# Substitutions in a nanobody against a DUF1822 family protein

An aspartate lies on one strand of the target, directly after a phenylalanine and a leucine, placing a negative charge beside a hydrophobic surface. That target is a DUF1822 family protein from Oscillatoriales, and the binder modelled against it was a nanobody (VHH).

Target sequence, possibly a single domain: MTQIELKNHPVWQDLTEVIENLDANSLVREHLELCDYKICGYWDEEDKYYEEIILPRSLSAELVSNSIGVTNKKRWIQIKFVLKANNLLAQKLGELTIIYDENLQFLDENWQINIEFV

Starting nanobody: QVQLVESGGGMVQPGGSLRLSCAASRFNFFLHYMSWVRRAPGKGPEWVSTIFNNGATTDYADSVKGRFTISRDNAKNTLYLQMNSLKPEDTALYYCAKVSFDGGGESYYWGQGTQVTVSS

Computed backbone of the complex, before any changes:
């Protein structure tokens, strides 16, 4: 089996370039506008159900991480954001993860919401 | 939890037609592409068709291509499968499926299914 030198592999620079050229701020705002700042159907960590959660349009969305991977030959990009209230306390409203394919077509979303601050 | 409720199944003779419906709730239906999957007696699940969130991009298994048409109404949160020229081989429990993706692979949320039986 061929040994791969991962530490110095040029793929790391290529991945950094891709991530730096993603306009994550535009992607998250486009997504929030598409869903009208609403979450339809949410189960919190205590299994309490909320039919609809409405997020404030003034929220800030800050990029936390980017991931690029391949699963069963399918290429995907995952972008994770922290959502904060736009007030003096900057309370963490929750997190949003958006997953796209290699053409930036939506694949899935995952929400984790701090219900007490929304 | 995603909720999917299939309906419209029944018994038909070969060559007949059926229209299946799937009522979707508890997720942003319009954002997600949706699929139909079927399970024939004694067989594992078989993918039938997928429709993208735009409602125009579709794909079909070779066995149903030209006979089945997938569609969606995002305003009604409803997925459809028009099945024409039905054959005995189409006899199966048909499921509406939401595909989920978490980086580890694709997984499915299913409804309870609706039975389609094609026999003379």

All structures and outcomes here were computed, so statements about binding describe predicted interface quality, untested by experiment. Numbering runs sequentially along each chain and follows no antibody scheme.

At the start, the nanobody's CDR1 loop lay across target residues including Leu34, Cys35, Tyr49 and Phe106, while CDR3 reached Lys74, Trp76, Ile99 and Leu107. Both loops met the target's aspartate, Asp108. Each candidate carried one substitution and was compared with the working design, the best sequence up to that point.

## p.Arg26Val

Replacing Arg26 in CDR1 with valine made computed binding go down. Both side chains rested against target Tyr49, so the contacts did not explain the drop. A long, flexible arginine may cover an aromatic ring better than a short, branched valine can. Arg26 stayed.

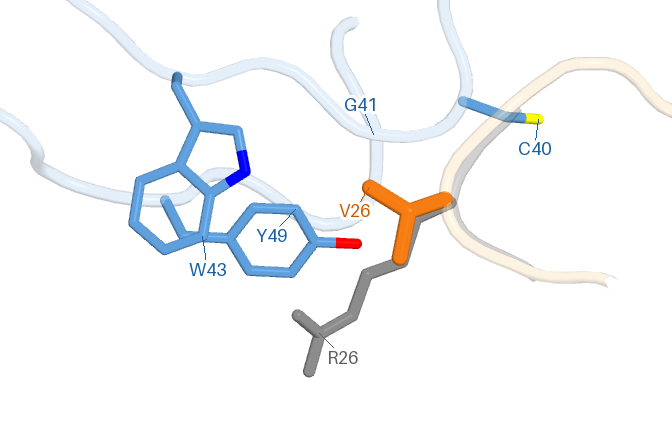
The p.Arg26Val substitution, with the old side chain in gray, the new one in orange, and target Cys40, Gly41, Trp43 and Tyr49 in blue. Each close-up shows one of several predicted models, with close polar atoms joined by dashes; the text counts only contacts that most of the models share.

## p.Glu106Asp

Shortening Glu106 in CDR3 to aspartate left computed binding about the same. Either acid formed a salt bridge with target Lys74, and in this candidate the binder's Phe101 also leaned on that lysine. The flexible lysine could apparently accommodate either length, and the working design kept glutamate.

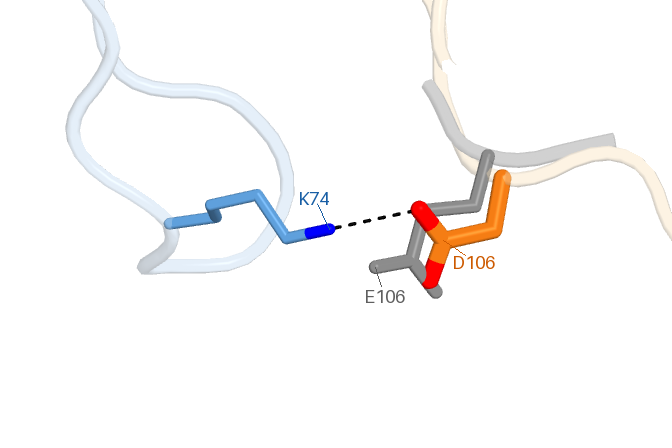
The p.Glu106Asp substitution beside target Lys74.

## p.Glu106Gln

With glutamine at the same position, the candidate was expected to bind about as well as the working design. The neutral amide lost the salt bridge to target Lys74 and found no lasting partner, while binder Ser100 gained a hydrogen bond to target Asp108. Either the ion pair contributed little, as is common near solvent, or the new bond offset its loss. Glu106 remained.

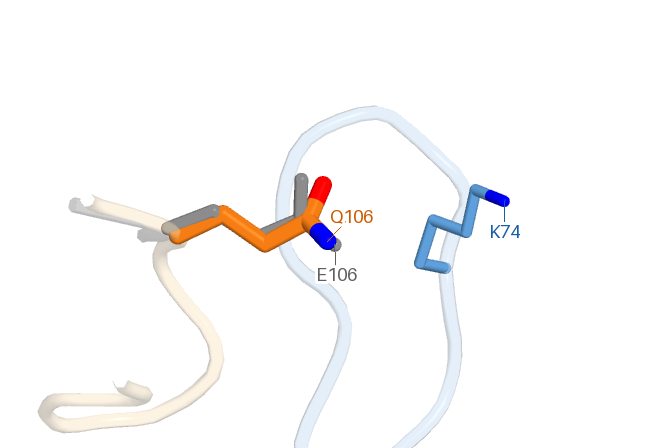
Target Lys74 and the p.Glu106Gln substitution.

## p.Phe30Leu

Computed binding went up when Phe30 in CDR1 became leucine. Phenylalanine had pressed against Leu34 and Cys35 on a target helix, whereas leucine only grazed Leu34. Less contact is no obvious reason for a gain, although a smaller hydrophobic side chain may have let the loop settle more comfortably by the helix. This candidate became the working design.

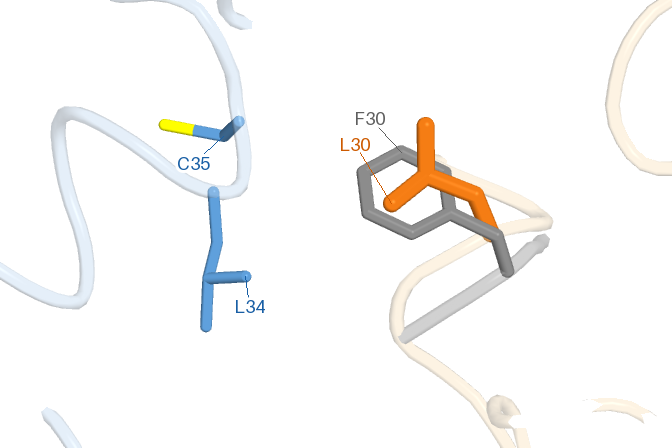
The p.Phe30Leu substitution next to target Leu34 and Cys35.

## p.Gly103Leu

Putting leucine in place of Gly103 in CDR3 made no appreciable difference to computed binding. In the working design, glycine lightly touched target Thr71 and Trp76; leucine brushed Trp76 and Gln78 instead. The binder's Gln1 also lost its contact with target Trp43. The added side chain seemed to find no pocket to fill, and it was not carried forward.

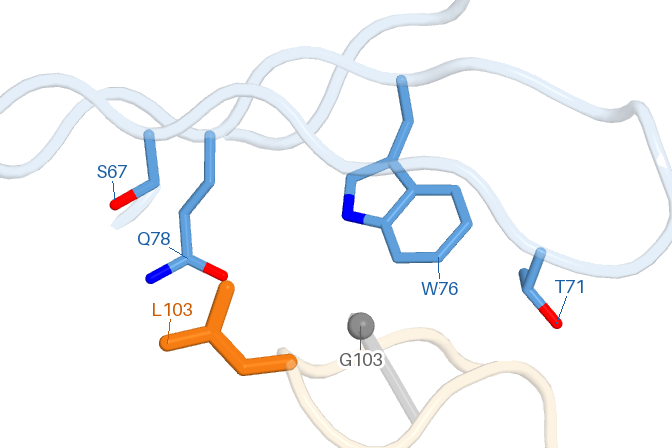
The p.Gly103Leu substitution among target Ser67, Thr71, Trp76 and Gln78.

## p.Phe27Tyr

Changing Phe27 in CDR1 to tyrosine kept computed binding roughly level. Each ring made only glancing contact with target Cys40, and binder Gln1 again came away from target Trp43. The extra hydroxyl gained no partner on the target, which may be why it mattered so little. Phe27 was retained.

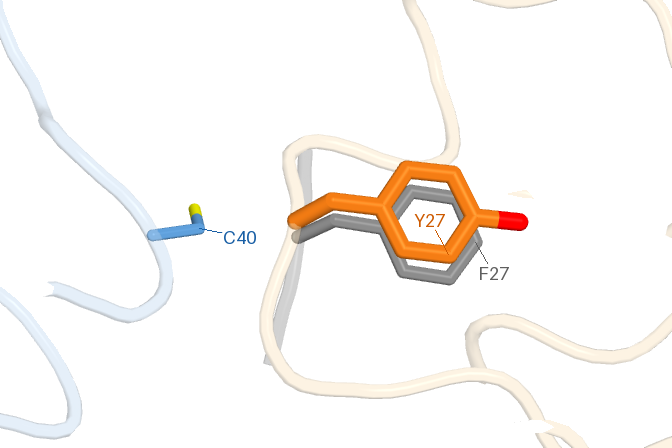
The p.Phe27Tyr substitution near target Cys40.

## p.Gly104His

A candidate with histidine for Gly104 in CDR3 was expected to be neither a stronger nor a weaker binder. Like glycine, histidine only skimmed target Thr71. This suggested a position at the rim of the interface, with room for a ring but little for it to hold. The working design was unchanged.

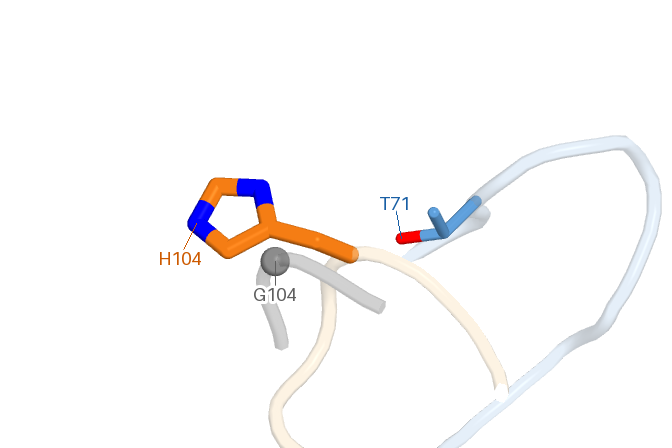
Target Thr71 alongside the p.Gly104His substitution.

## p.Tyr33Arg

Exchanging Tyr33 in CDR1 for arginine gave what was expected to be a stronger binder. Although tyrosine had lain against target Leu107 at the start, it had no consistent contact in the working design. Arginine reached lightly to target Asp101, Gln105, Phe106 and Leu107, while binder Gln1 lost its packing on target Trp43. A long, positive side chain near Asp101 plausibly added electrostatic attraction, though such faint contacts left the cause uncertain. Arg33 joined Leu30 in the working design.

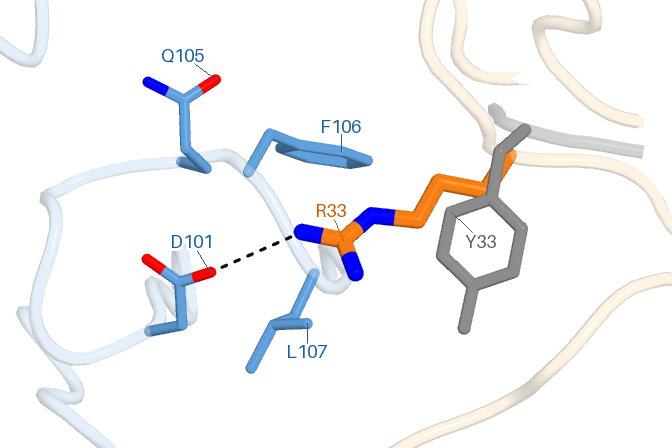
The p.Tyr33Arg substitution with target Asp101, Gln105, Phe106 and Leu107.

## p.Phe101Pro

When Phe101 in CDR3 became proline, computed binding went down. Phenylalanine had nestled against target Trp76, Ile99 and Leu107, with its backbone hydrogen-bonded to Asp108. Proline still touched Ile99, Leu107 and Asp108 but lost both Trp76 and that bond, and the backbone bond from binder Gly103 to target Thr71 also disappeared. Proline is smaller, lacks an amide hydrogen and restricts the backbone, so the cost could have come from both packing and loop shape. Phe101 stayed.

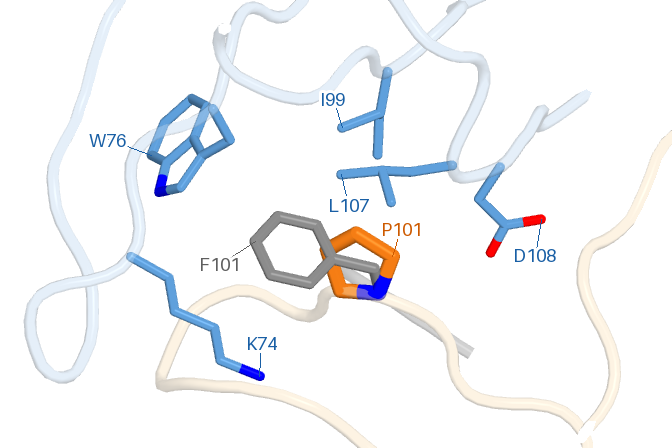
The p.Phe101Pro substitution amid target Lys74, Trp76, Ile99, Leu107 and Asp108.

## p.His32Tyr

Tyrosine in place of His32 in CDR1 sent computed binding up. In the working design, histidine had rested only on target Phe106. Tyrosine lay against both Phe106 and Asp108, and it formed hydrogen bonds with Asp108 and the backbone of target Glu109. The larger ring and the hydroxyl arrived together, so this candidate alone could not separate better packing from added hydrogen bonding. Tyr32 was carried forward with Leu30 and Arg33.

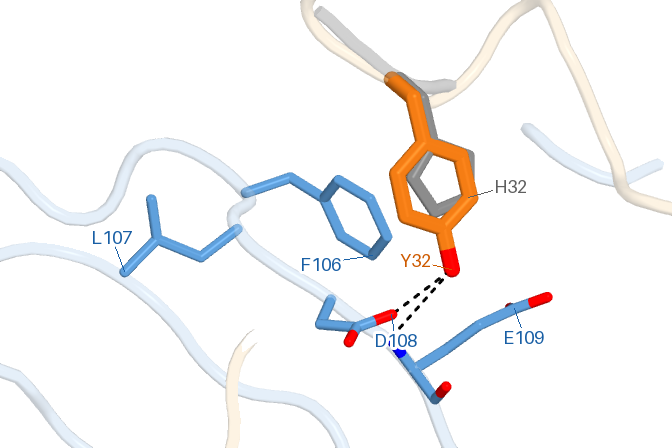
The p.His32Tyr substitution beside target Phe106, Leu107, Asp108 and Glu109.

## p.Tyr32Met

With the new Tyr32 changed to methionine, the candidate was expected to be a much weaker binder. Methionine kept the contact with target Phe106 but gave up those with Asp108 and Glu109. Nearby, binder Leu30 came off target Leu34, and binder Leu31 came off target His31. The binder's Arg33 no longer sat near the like charge of target Lys74, but any relief was evidently too small to compensate. A flexible chain seemed unable to seat CDR1 as tyrosine had, and Tyr32 was kept.

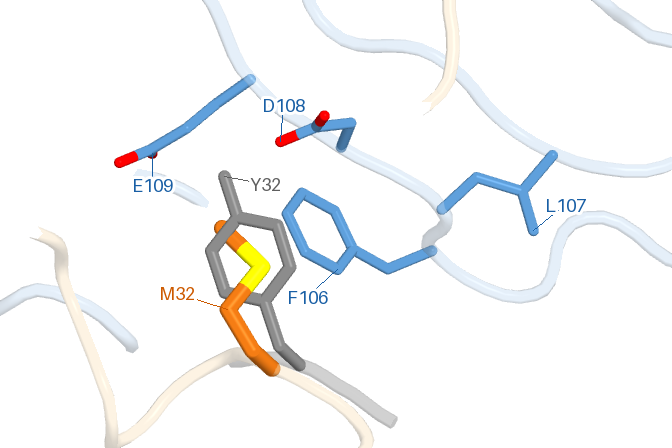
Target Phe106, Leu107, Asp108 and Glu109 around the p.Tyr32Met substitution.

## p.Tyr32Ile

Isoleucine at position 32 made computed binding go down sharply. It too held only target Phe106, and the binder's Leu30 and Leu31 again lost their respective contacts with target Leu34 and His31. A flexible and a branched side chain had now produced the same pattern, suggesting that hydrophobicity alone was insufficient here. The working design retained tyrosine.

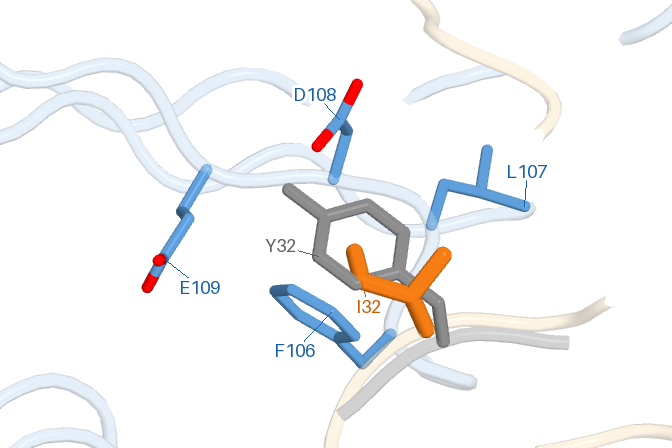
The p.Tyr32Ile substitution facing target Phe106, Leu107, Asp108 and Glu109.

## p.Gly103Val

Computed binding held about steady when Gly103 in CDR3 became valine. The backbone hydrogen bond to target Thr71 survived, valine added packing against target Trp76, and binder Phe101 gained contact with target Lys74. As with leucine, the position tolerated bulk without rewarding it, a reminder that added contacts need not improve a prediction. Glycine remained.

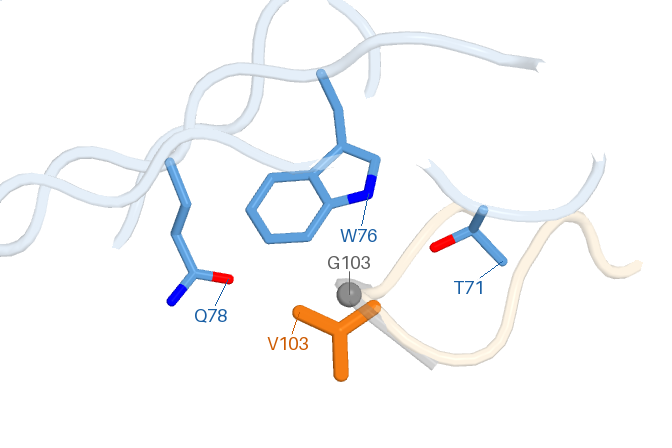
The p.Gly103Val substitution near target Thr71, Trp76 and Gln78.

## p.Ala56Asp

Swapping Ala56 in CDR2 for aspartate left computed binding essentially where it was. Neither residue made a persistent contact with the target, so the new charge was probably too distant to matter. The substitution was not adopted.

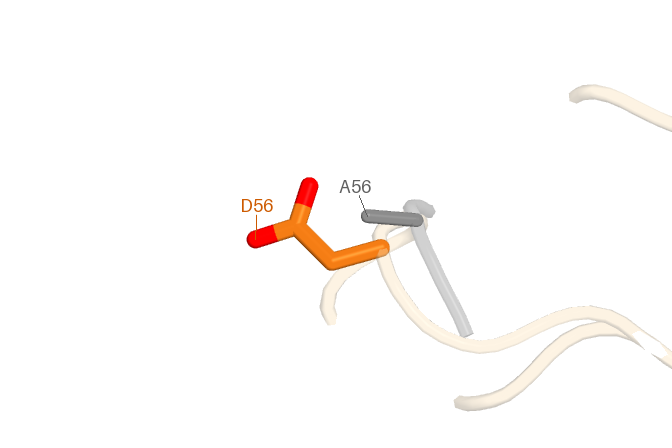
The p.Ala56Asp substitution, with no target residue near enough to be drawn.

## p.Asp102Tyr

The candidate carrying tyrosine for Asp102 in CDR3 was expected to bind much like the working design. A faint contact with target Ile99 gave way to a faint one with target Asp108. The backbone hydrogen bond to target Thr71 passed from binder Gly103 to Gly104, and binder Arg33 was no longer close to target Lys74. The loop appeared to rearrange with no net benefit, and Asp102 stayed.

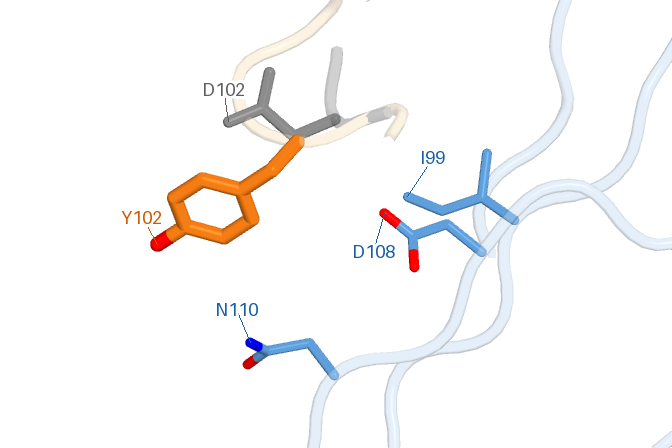
The p.Asp102Tyr substitution with target Ile99, Asp108 and Asn110.

## p.Leu31Thr

Turning Leu31 in CDR1 into threonine produced what was expected to be a weaker binder. Leucine had fitted among target His31, Leu34, Cys35 and Phe106. Threonine no longer reached Cys35, and binder Leu30 lost its hold on target Leu34. Elsewhere, binder Asn28 gained hydrogen bonds to target Glu109 and the backbone of Cys40, and binder Phe52 met target Gln105. These additions apparently could not repay the cost of a smaller, polar residue in a largely hydrophobic patch. Leu31 was kept.

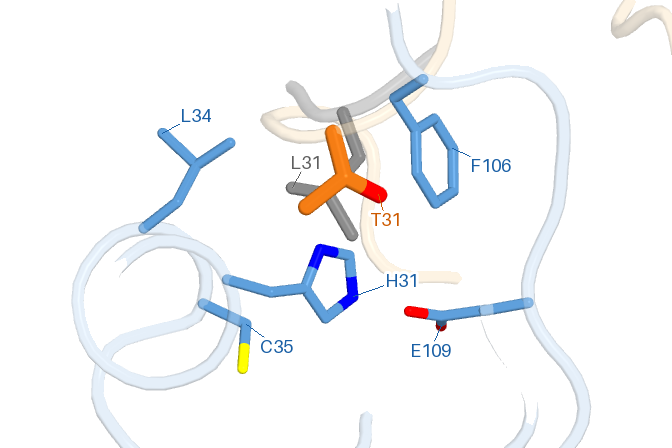
The p.Leu31Thr substitution among target His31, Leu34, Cys35, Phe106 and Glu109.

## p.Tyr32Phe

Replacing Tyr32 in CDR1 with phenylalanine left computed binding about the same. The ring still lay against target Phe106 and Asp108, although the hydrogen bonds to Asp108 and Glu109 went with the hydroxyl. Set beside histidine, methionine and isoleucine, this implied that the six-membered aromatic ring supplied most of tyrosine's advantage. Tyr32 remained in the working design.

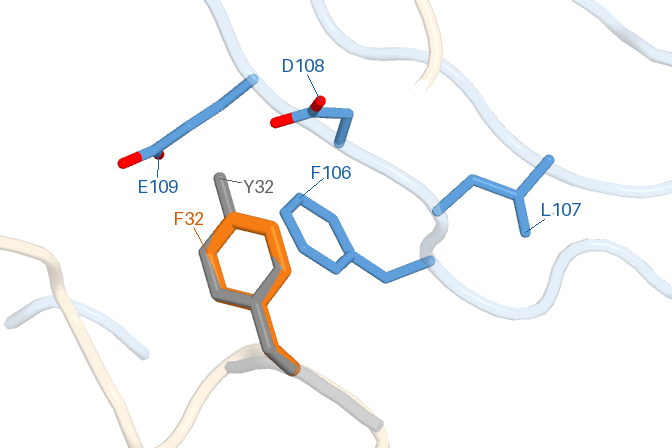
The p.Tyr32Phe substitution alongside target Phe106, Leu107, Asp108 and Glu109.

## p.Phe101Lys

With lysine in place of Phe101 in CDR3, computed binding went down steeply. Phenylalanine had engaged target Trp76, Ile99, Leu107 and Asp108, but the lysine candidate could not be placed reliably on the target, so its contacts were unknown. Removing a ring and bringing a charge to a hydrophobic surface was a likely cause. Phe101 was retained.

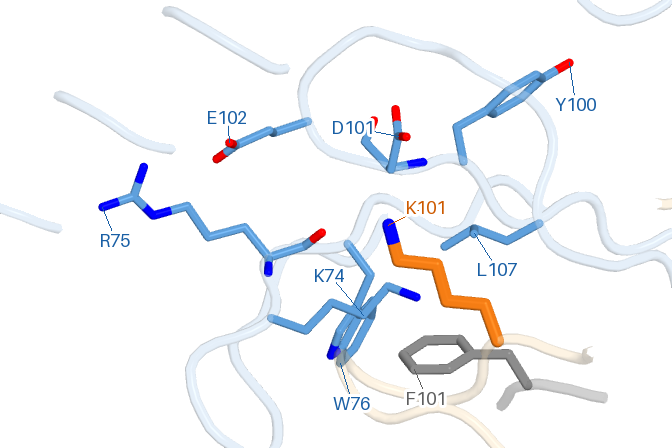
The p.Phe101Lys candidate laid onto the working design's pose, with target residues including Lys74, Trp76, Asp101 and Leu107.

## The design with p.Phe30Leu, p.His32Tyr and p.Tyr33Arg

The best design overall combined these three CDR1 substitutions. It was expected to be a much stronger binder than the starting nanobody, and its interface was predicted with moderate confidence.

Final sequence: QVQLVESGGGMVQPGGSLRLSCAASRFNFLLYRMSWVRRAPGKGPEWVSTIFNNGATTDYADSVKGRFTISRDNAKNTLYLQMNSLKPEDTALYYCAKVSFDGGGESYYWGQGTQVTVSS

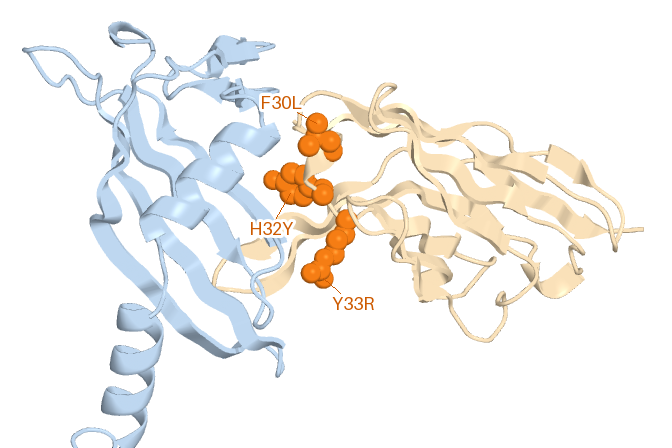
The whole final complex, with the target in pale blue, the binder in pale orange and the side chains that differ from the start as orange spheres.

## What this target wants from a binder

The predictions favored aromatic rings at binder positions 32 and 101, both meeting the target stretch from Phe106 to Asp108. Tyrosine and phenylalanine served about equally at 32. At 101, phenylalanine covered target Trp76, Ile99 and Leu107 while its backbone bonded to Asp108.

Around those anchors, the predictions favored leucine over threonine at 31 and leucine over phenylalanine at 30, both beside the target helix bearing Leu34. They also preferred arginine at 26, which in the final model lay against target Trp43 and Tyr49. Arginine was likewise preferred at 33, where it ended up in a salt bridge with target Asp101 despite the nearby positive charge of Lys74.

The changes to avoid, by these predictions, were above all methionine or isoleucine at 32 and lysine at 101, followed by proline at 101, threonine at 31 and valine at 26. The substitutions tried at binder positions 27, 56, 102, 103, 104 and 106 made little difference to computed binding, even when they added packing or removed a salt bridge.